Target, a bacterial arsenical resistance operon repressor: MNENKLSTLLKAVSDATRRSLLTVLCQQGRTRVTDLARIYDLSLNAVSKHIKVLEKAGLVRRETIGRTHWIAAELTQITAIEDWFKSLKSIWALRLDNFNELMTGGDKNNE

Starting minibinder, 80 residues: SNAIRMQNQMLPEMDEFKRRIRRQLRRLVGGSEEVIQAVVTRLEGIVAAIKARLRRIVAGHEERERARAAAGLPPSAKEQ

In silico complex, binder last:
């Protein structure tokens, strides 16, 4: 696991406004930056700072069509968090497999 | 029994593992308490599942030992 990537993802979703932004983008799809600023009653500068944090984490992508900047959710990178949880479980899965074999091992292959 | 003694050793190790991961998480995200709490809640579920599996392994062993005793057999080598 790349700790810098995991830390960037966790920090990106730590802010309530950024979580709400991701929810809105997932629910209604690609959305103009100016419309996001209006929805949240933020300046373009303020919403753009949130969007840059999400973009750096790979959770949104920016599309420019003509003069219009659109933001779309990109959730494929969230798997890094799920992979981290999987690695935590696998450490203990090995230990419990070994313990179970110790408690049953003499019978397992000779029956 | 030996299995219960080993369980009693492993349960505190699981709790210490949980404490280490919480410390690592705080180092990674800093003062983002909402994220820390959400991840801690997930971690608690993972540790509870690991503990439940450990308890099932021990319960199975204890059942097998009771069956040996009921058949007049000595305790298994795993209890020595």

The site was a long, mostly helical surface. Its hydrophobic stripe ran from target L10, W84 and F85 through L88 and W92 to L96, F99 and M103, bordered by charged residues such as E3, R19, R95 and D97. The binder laid two helices along it. All structures and outcomes here were computed by a model, and none was measured in an experiment.

Mutations always refer to the binder. Each round was compared with the baseline, meaning the best design up to that point.

## Round 1: V29W/R64Y

V29, in the first helix, rested on target L10, while R64, in the second, only grazed target M103 and T104. The pair was predicted to be damaging and was dropped. The model could not place the variant with confidence. Tryptophan may have been too bulky, but its effect could not be separated from the tyrosine's.

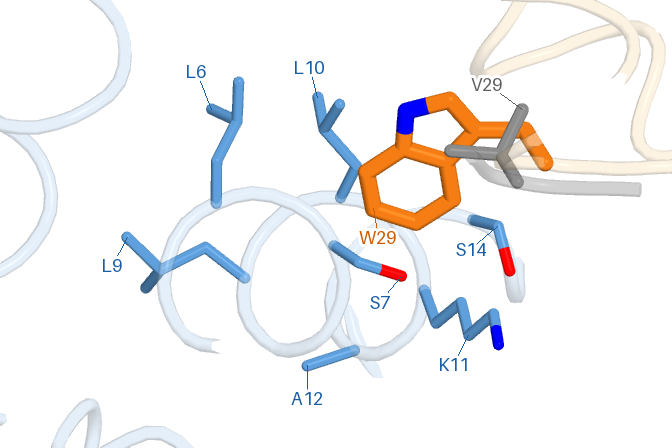
V29W laid onto the earlier pose, with the old side chain gray, the new one orange and target residues, including S7, L10 and K11, blue. These views use one predicted model apiece and draw its polar contacts as dashes; the text counts only contacts that most of the models share.

## Round 2: N2Q

N2, at the start of the first helix, had no consistent target partner. Glutamine was predicted to be tolerated, and the baseline stayed. It found no partner either, as might be expected for a similar amide away from the interface. Binder V39 lost contact with target W84 at no evident cost.

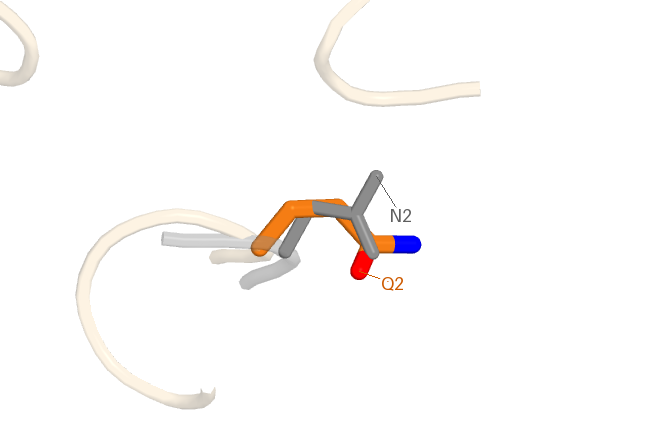
N2Q, with no target residue near enough to draw.

## Round 3: L28M/I50A

L28, in the first helix, lay against target S7 and made a backbone hydrogen bond to it. I50, in the second, sat on target W92. The variant was superior by the score and became the baseline.

M28 kept both interactions and also reached target E3 and L6, while A50 still touched W92. Elsewhere, binder M14, F17 and R53 gained packing against target L96, I91 and D97, respectively, and binder I46 lost target F85. Flexible methionine may have followed the surface better, or alanine may have let the helices settle closer. Neither mutation was tested alone.

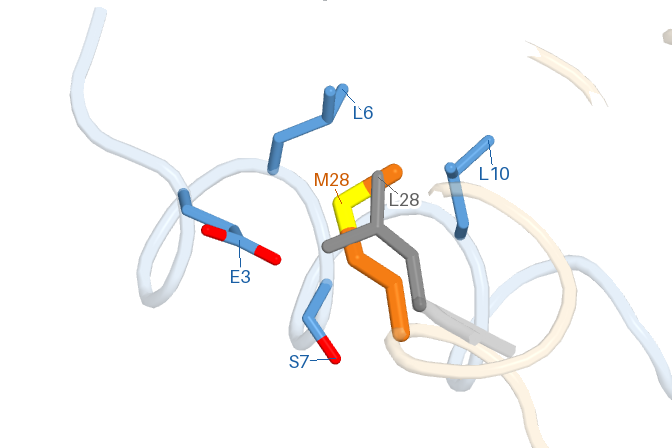
L28M with target E3, L6, S7 and L10.

## Round 4: A3K/A50L

A3 brushed target F99 and M103, and A50 faced target W92. By the model, this variant was less likely to bind, so both alanines stayed. No reliable pose emerged. Leucine may have crowded W92, though a lysine near a hydrophobic patch could also have been responsible.

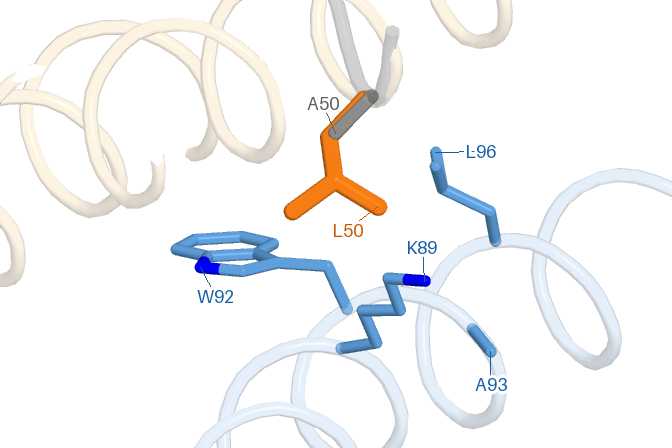
A50L laid onto the earlier pose, beside target K89, W92, A93 and L96.

## Round 5: Q24E

Q24, in the first helix, made only glancing contact with target E3. The score was essentially unchanged, and glutamine was retained. E24 had no lasting target contact, which suggested that it could keep its negative charge away from E3 while giving up little.

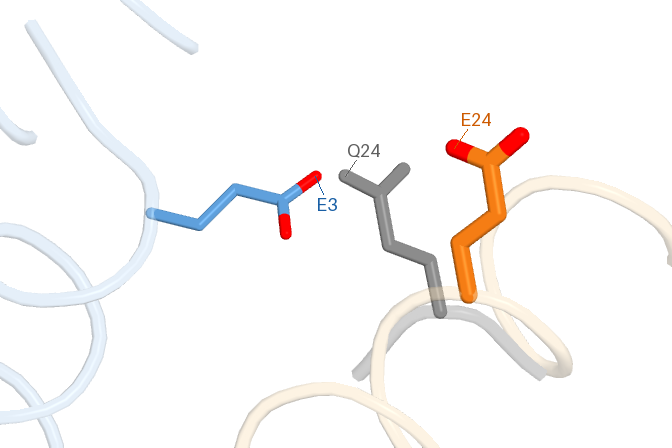
Q24E beside target E3.

## Round 6: F17V/R53Y

F17, midway along the first helix, nestled among target L88, I91 and W92. R53, in the second, lay across target L96 and D97, forming a salt bridge with the latter. The variant was predicted to bind far worse and was discarded. Its placement on the target was uncertain. Removing a large ring from the hydrophobic center was a plausible cause, although the tyrosine may have contributed.

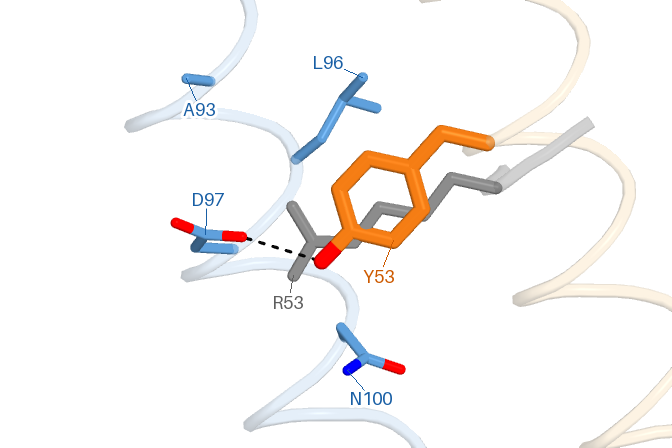
R53Y with target A93, L96, D97 and N100.

## Round 7: L25I

L25, in the first helix, was in marginal contact with target L10 and W84. Isoleucine was predicted to be advantageous and was carried forward. I25 settled against W84, binder M28 reached target L10, and binder S32 touched target S14 and hydrogen-bonded to its backbone. Binder V39 lost its contact with W84. Since the two isomers are the same size, the gain probably came from shape, with branching nearer the backbone fitting this corner better.

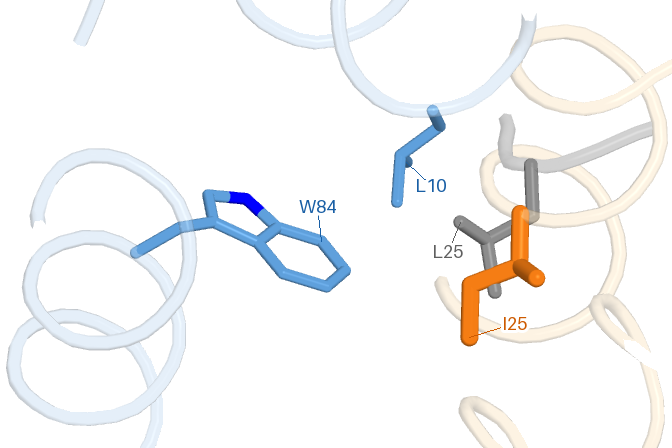
L25I with target L10 and W84.

## Round 8: R53E

R53 packed against target L96 and D97 and paired with the aspartate's charge. Reversing that charge was predicted to be tolerated, though it was not adopted. E53 kept only the L96 contact, so the salt bridge apparently added little, as is common for ion pairs exposed to water.

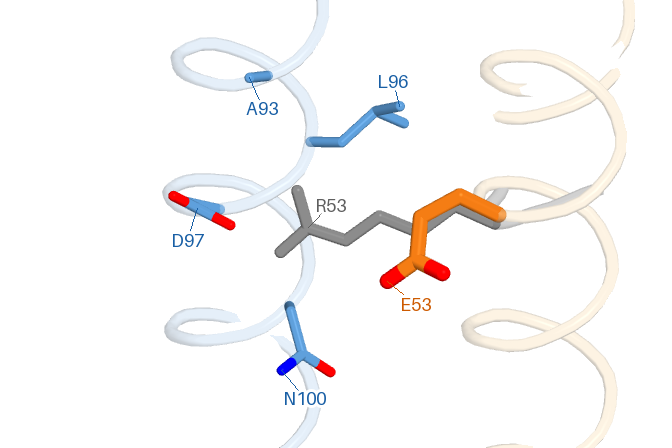
R53E near target L96, D97 and N100.

## Round 9: K78W

K78, in the binder's terminal loop, touched target L102, M103 and T104 and formed a salt bridge with target D107. Tryptophan scored about level, leaving the baseline in place. W78 covered target F99, L102 and M103. The new hydrophobic contact may have offset the lost ion pair, or this loop may simply have mattered little.

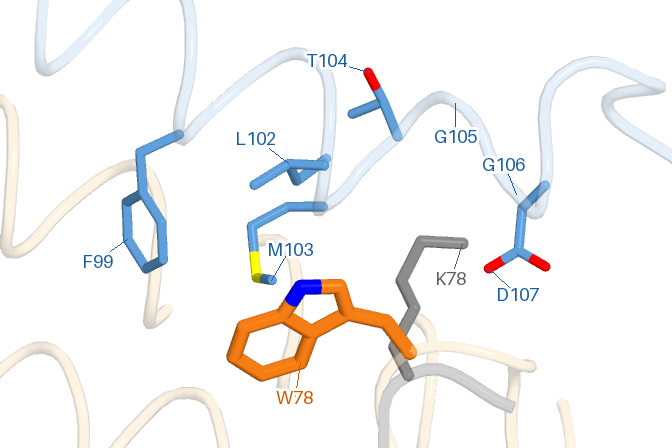
K78W with target F99, L102, M103, T104 and D107.

## Round 10: M14Y

M14, in the first helix, fitted against target W92 and L96. Tyrosine was predicted to be severely damaging, and methionine stayed. The model gave no dependable pose from which to read contacts. A rigid ring with a polar tip probably could not occupy the space that suited a flexible, nonpolar chain.

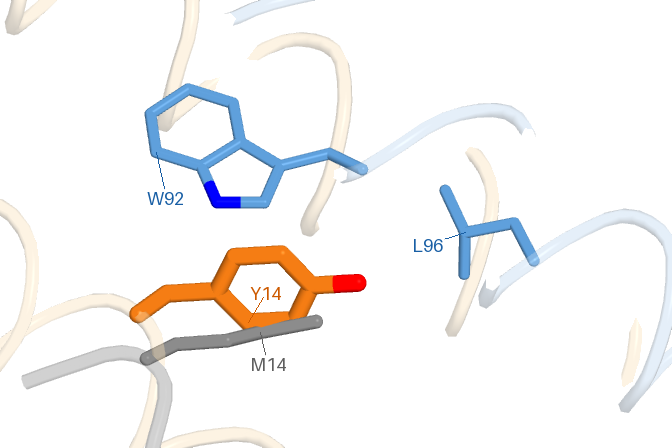
M14Y with target W92 and L96.

## Round 11: R53M

The baseline's R53 still leaned on target L96 and bridged to target D97. With methionine, the design was about as likely to bind, by the model, and arginine was kept. M53 touched only L96. As with glutamate, the nonpolar part of the side chain seemed to be enough.

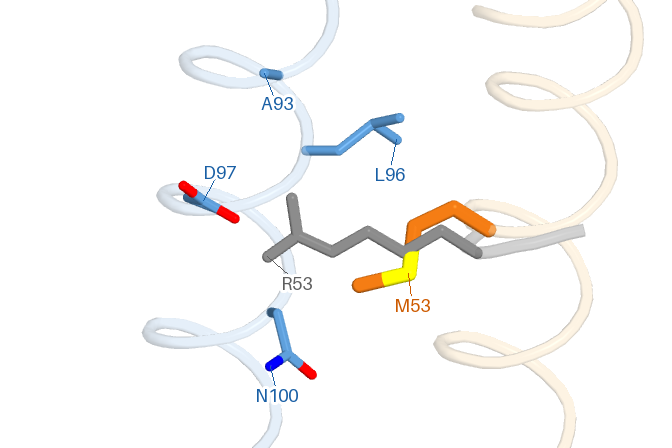
R53M near target L96, D97 and N100.

## Round 12: K78A

K78 lay along target L102, M103 and T104, with its charge paired to target D107. Trimming it to alanine was predicted to be tolerated, and the baseline did not change. A78 retained only M103. Binder R64 also lost a salt bridge to D107, while binder M6 picked up target L102. With both large and small replacements accepted, position 78 looked peripheral.

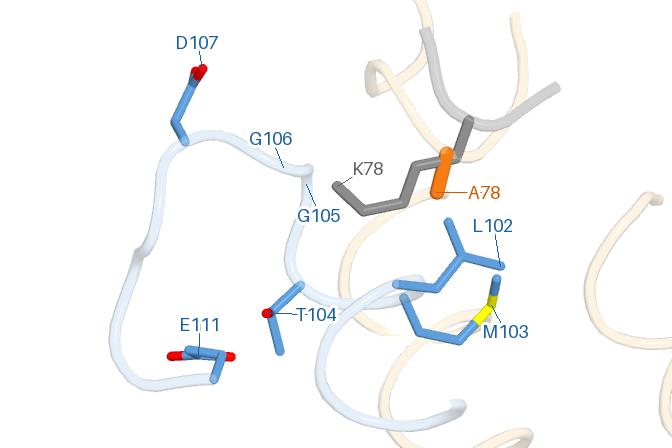
K78A with target L102, M103, T104 and D107.

## Round 13: R42K

R42, in the second helix, rested on target F85 and formed a salt bridge with target E82, but also sat near the like charge of target K89. Lysine made no real difference to the score and was not kept. K42 held only the F85 contact, so losing an attraction and a repulsion together may have balanced out.

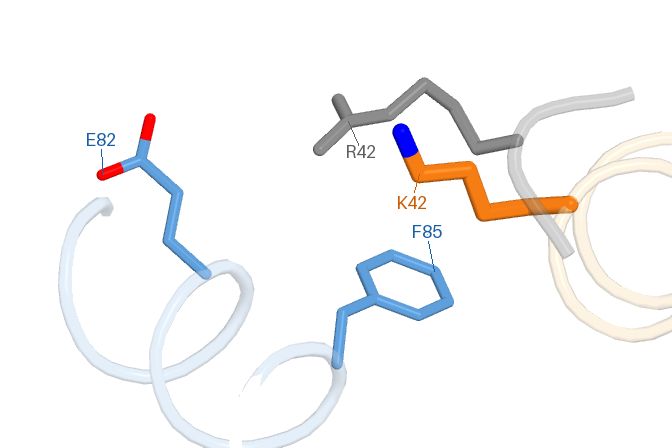
R42K with target E82 and F85.

## Round 14: V29W/E34T

V29 touched target L10, and E34, early in the second helix, formed a salt bridge with target R19. This pair was far inferior by the score and was set aside.

W29 spread over target L6, S7, L10 and W84 and hydrogen-bonded to S7, but binder M28 lost its hold on L6 and S7, including the backbone hydrogen bond. T34 lacked the salt bridge and only skimmed target S14. The tryptophan seemed to gain contacts at its neighbor's expense, although either mutation could have driven the decline.

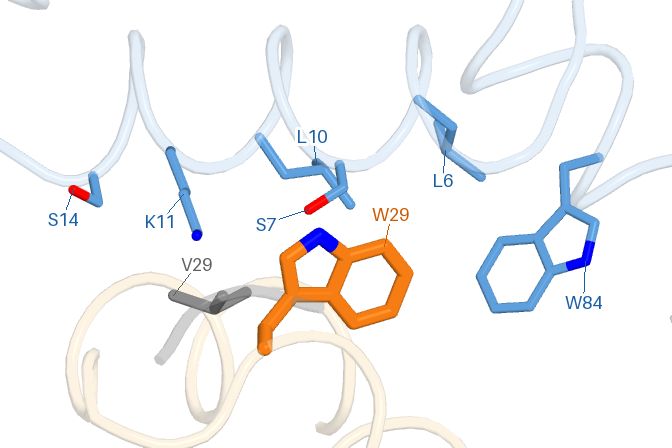
V29W among target L6, S7, L10 and W84.

## Round 15: V39L

V39, in the second helix, sat against target F85. The leucine variant was predicted to bind far better and became the baseline. L39 kept F85 and also reached target L10, while binder I46 lost contact with target L88. The extra carbon probably filled a gap between L10 and F85, and leucine's greater preference for helices may have helped too.

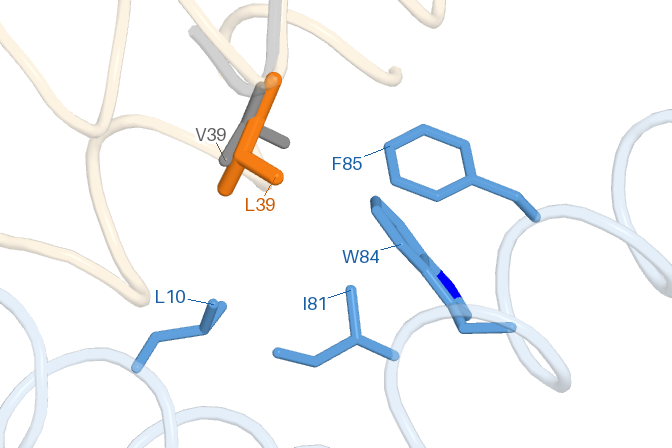
V39L with target L10, I81, W84 and F85.

## Round 16: V29M

V29 still rested on target L10. Methionine made the design much less likely to bind, by the model, so valine remained. M29 touched target L10 and K11, and binder M6 gained target L102, so the contacts did not explain the drop. Together with both tryptophan variants, the result suggested a size limit at position 29.

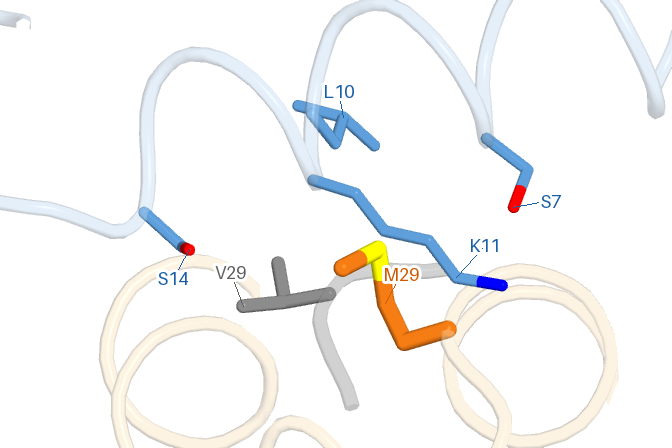
V29M with target S7, L10, K11 and S14.

## Round 17: L54R

L54, in the second helix, packed against target L96 and F99. Arginine was predicted to be tolerated but was not carried forward. R54 only grazed those residues, and binder M14 and F17 lost target L96 and I91, respectively. In exchange, binder Q7 reached F99, binder M10 reached L96, and binder R64 hydrogen-bonded to the backbone of target M103. These shifts may have compensated for the lost packing.

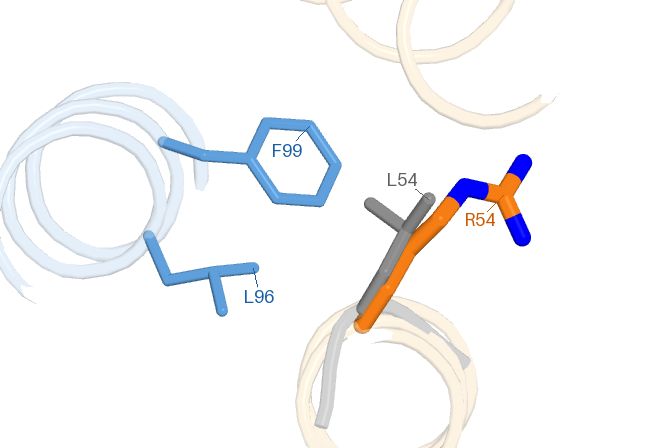
L54R with target L96 and F99.

## The best design and what the target wants

The best design came from round 15 and carried L25I/L28M/V39L/I50A: SNAIRMQNQMLPEMDEFKRRIRRQIRRMVGGSEEVIQALVTRLEGIVAAAKARLRRIVAGHEERERARAAAGLPPSAKEQ

It was far superior to the start by the score, and its interface was predicted with confidence.

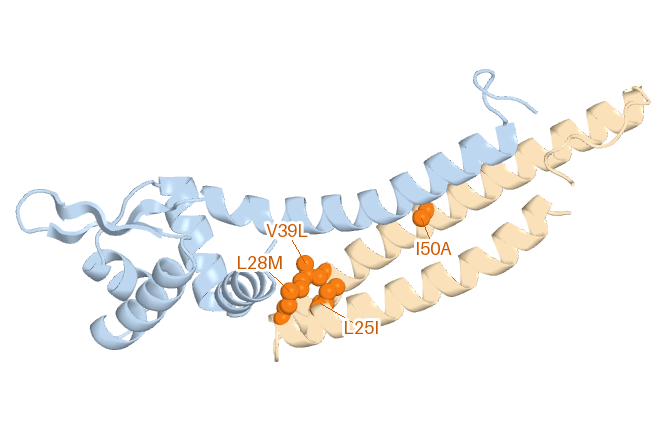
The final complex, with the target pale blue, the binder pale orange and the side chains that differ from the start as orange spheres.

The predictions favored closely fitted hydrophobic side chains along the stripe. At the center, flexible M14 and aromatic F17 covered target L88, I91, W92 and L96. Around target L10, W84 and F85, the preferred residues were isoleucine at 25, compact valine at 29 and, above all, leucine at 39. Methionine at 28 and alanine at 50 were favored as a pair.

Binder positions 24, 42, 53, 54 and 78 accepted the substitutions tried, and the salt bridges at 42, 53 and 78 each appeared dispensable. The predictions argued most directly against tyrosine at 14 and a larger side chain at 29. Shrinking F17, enlarging A50 and removing the E34 salt bridge to target R19 also looked risky, though each was seen only alongside another mutation.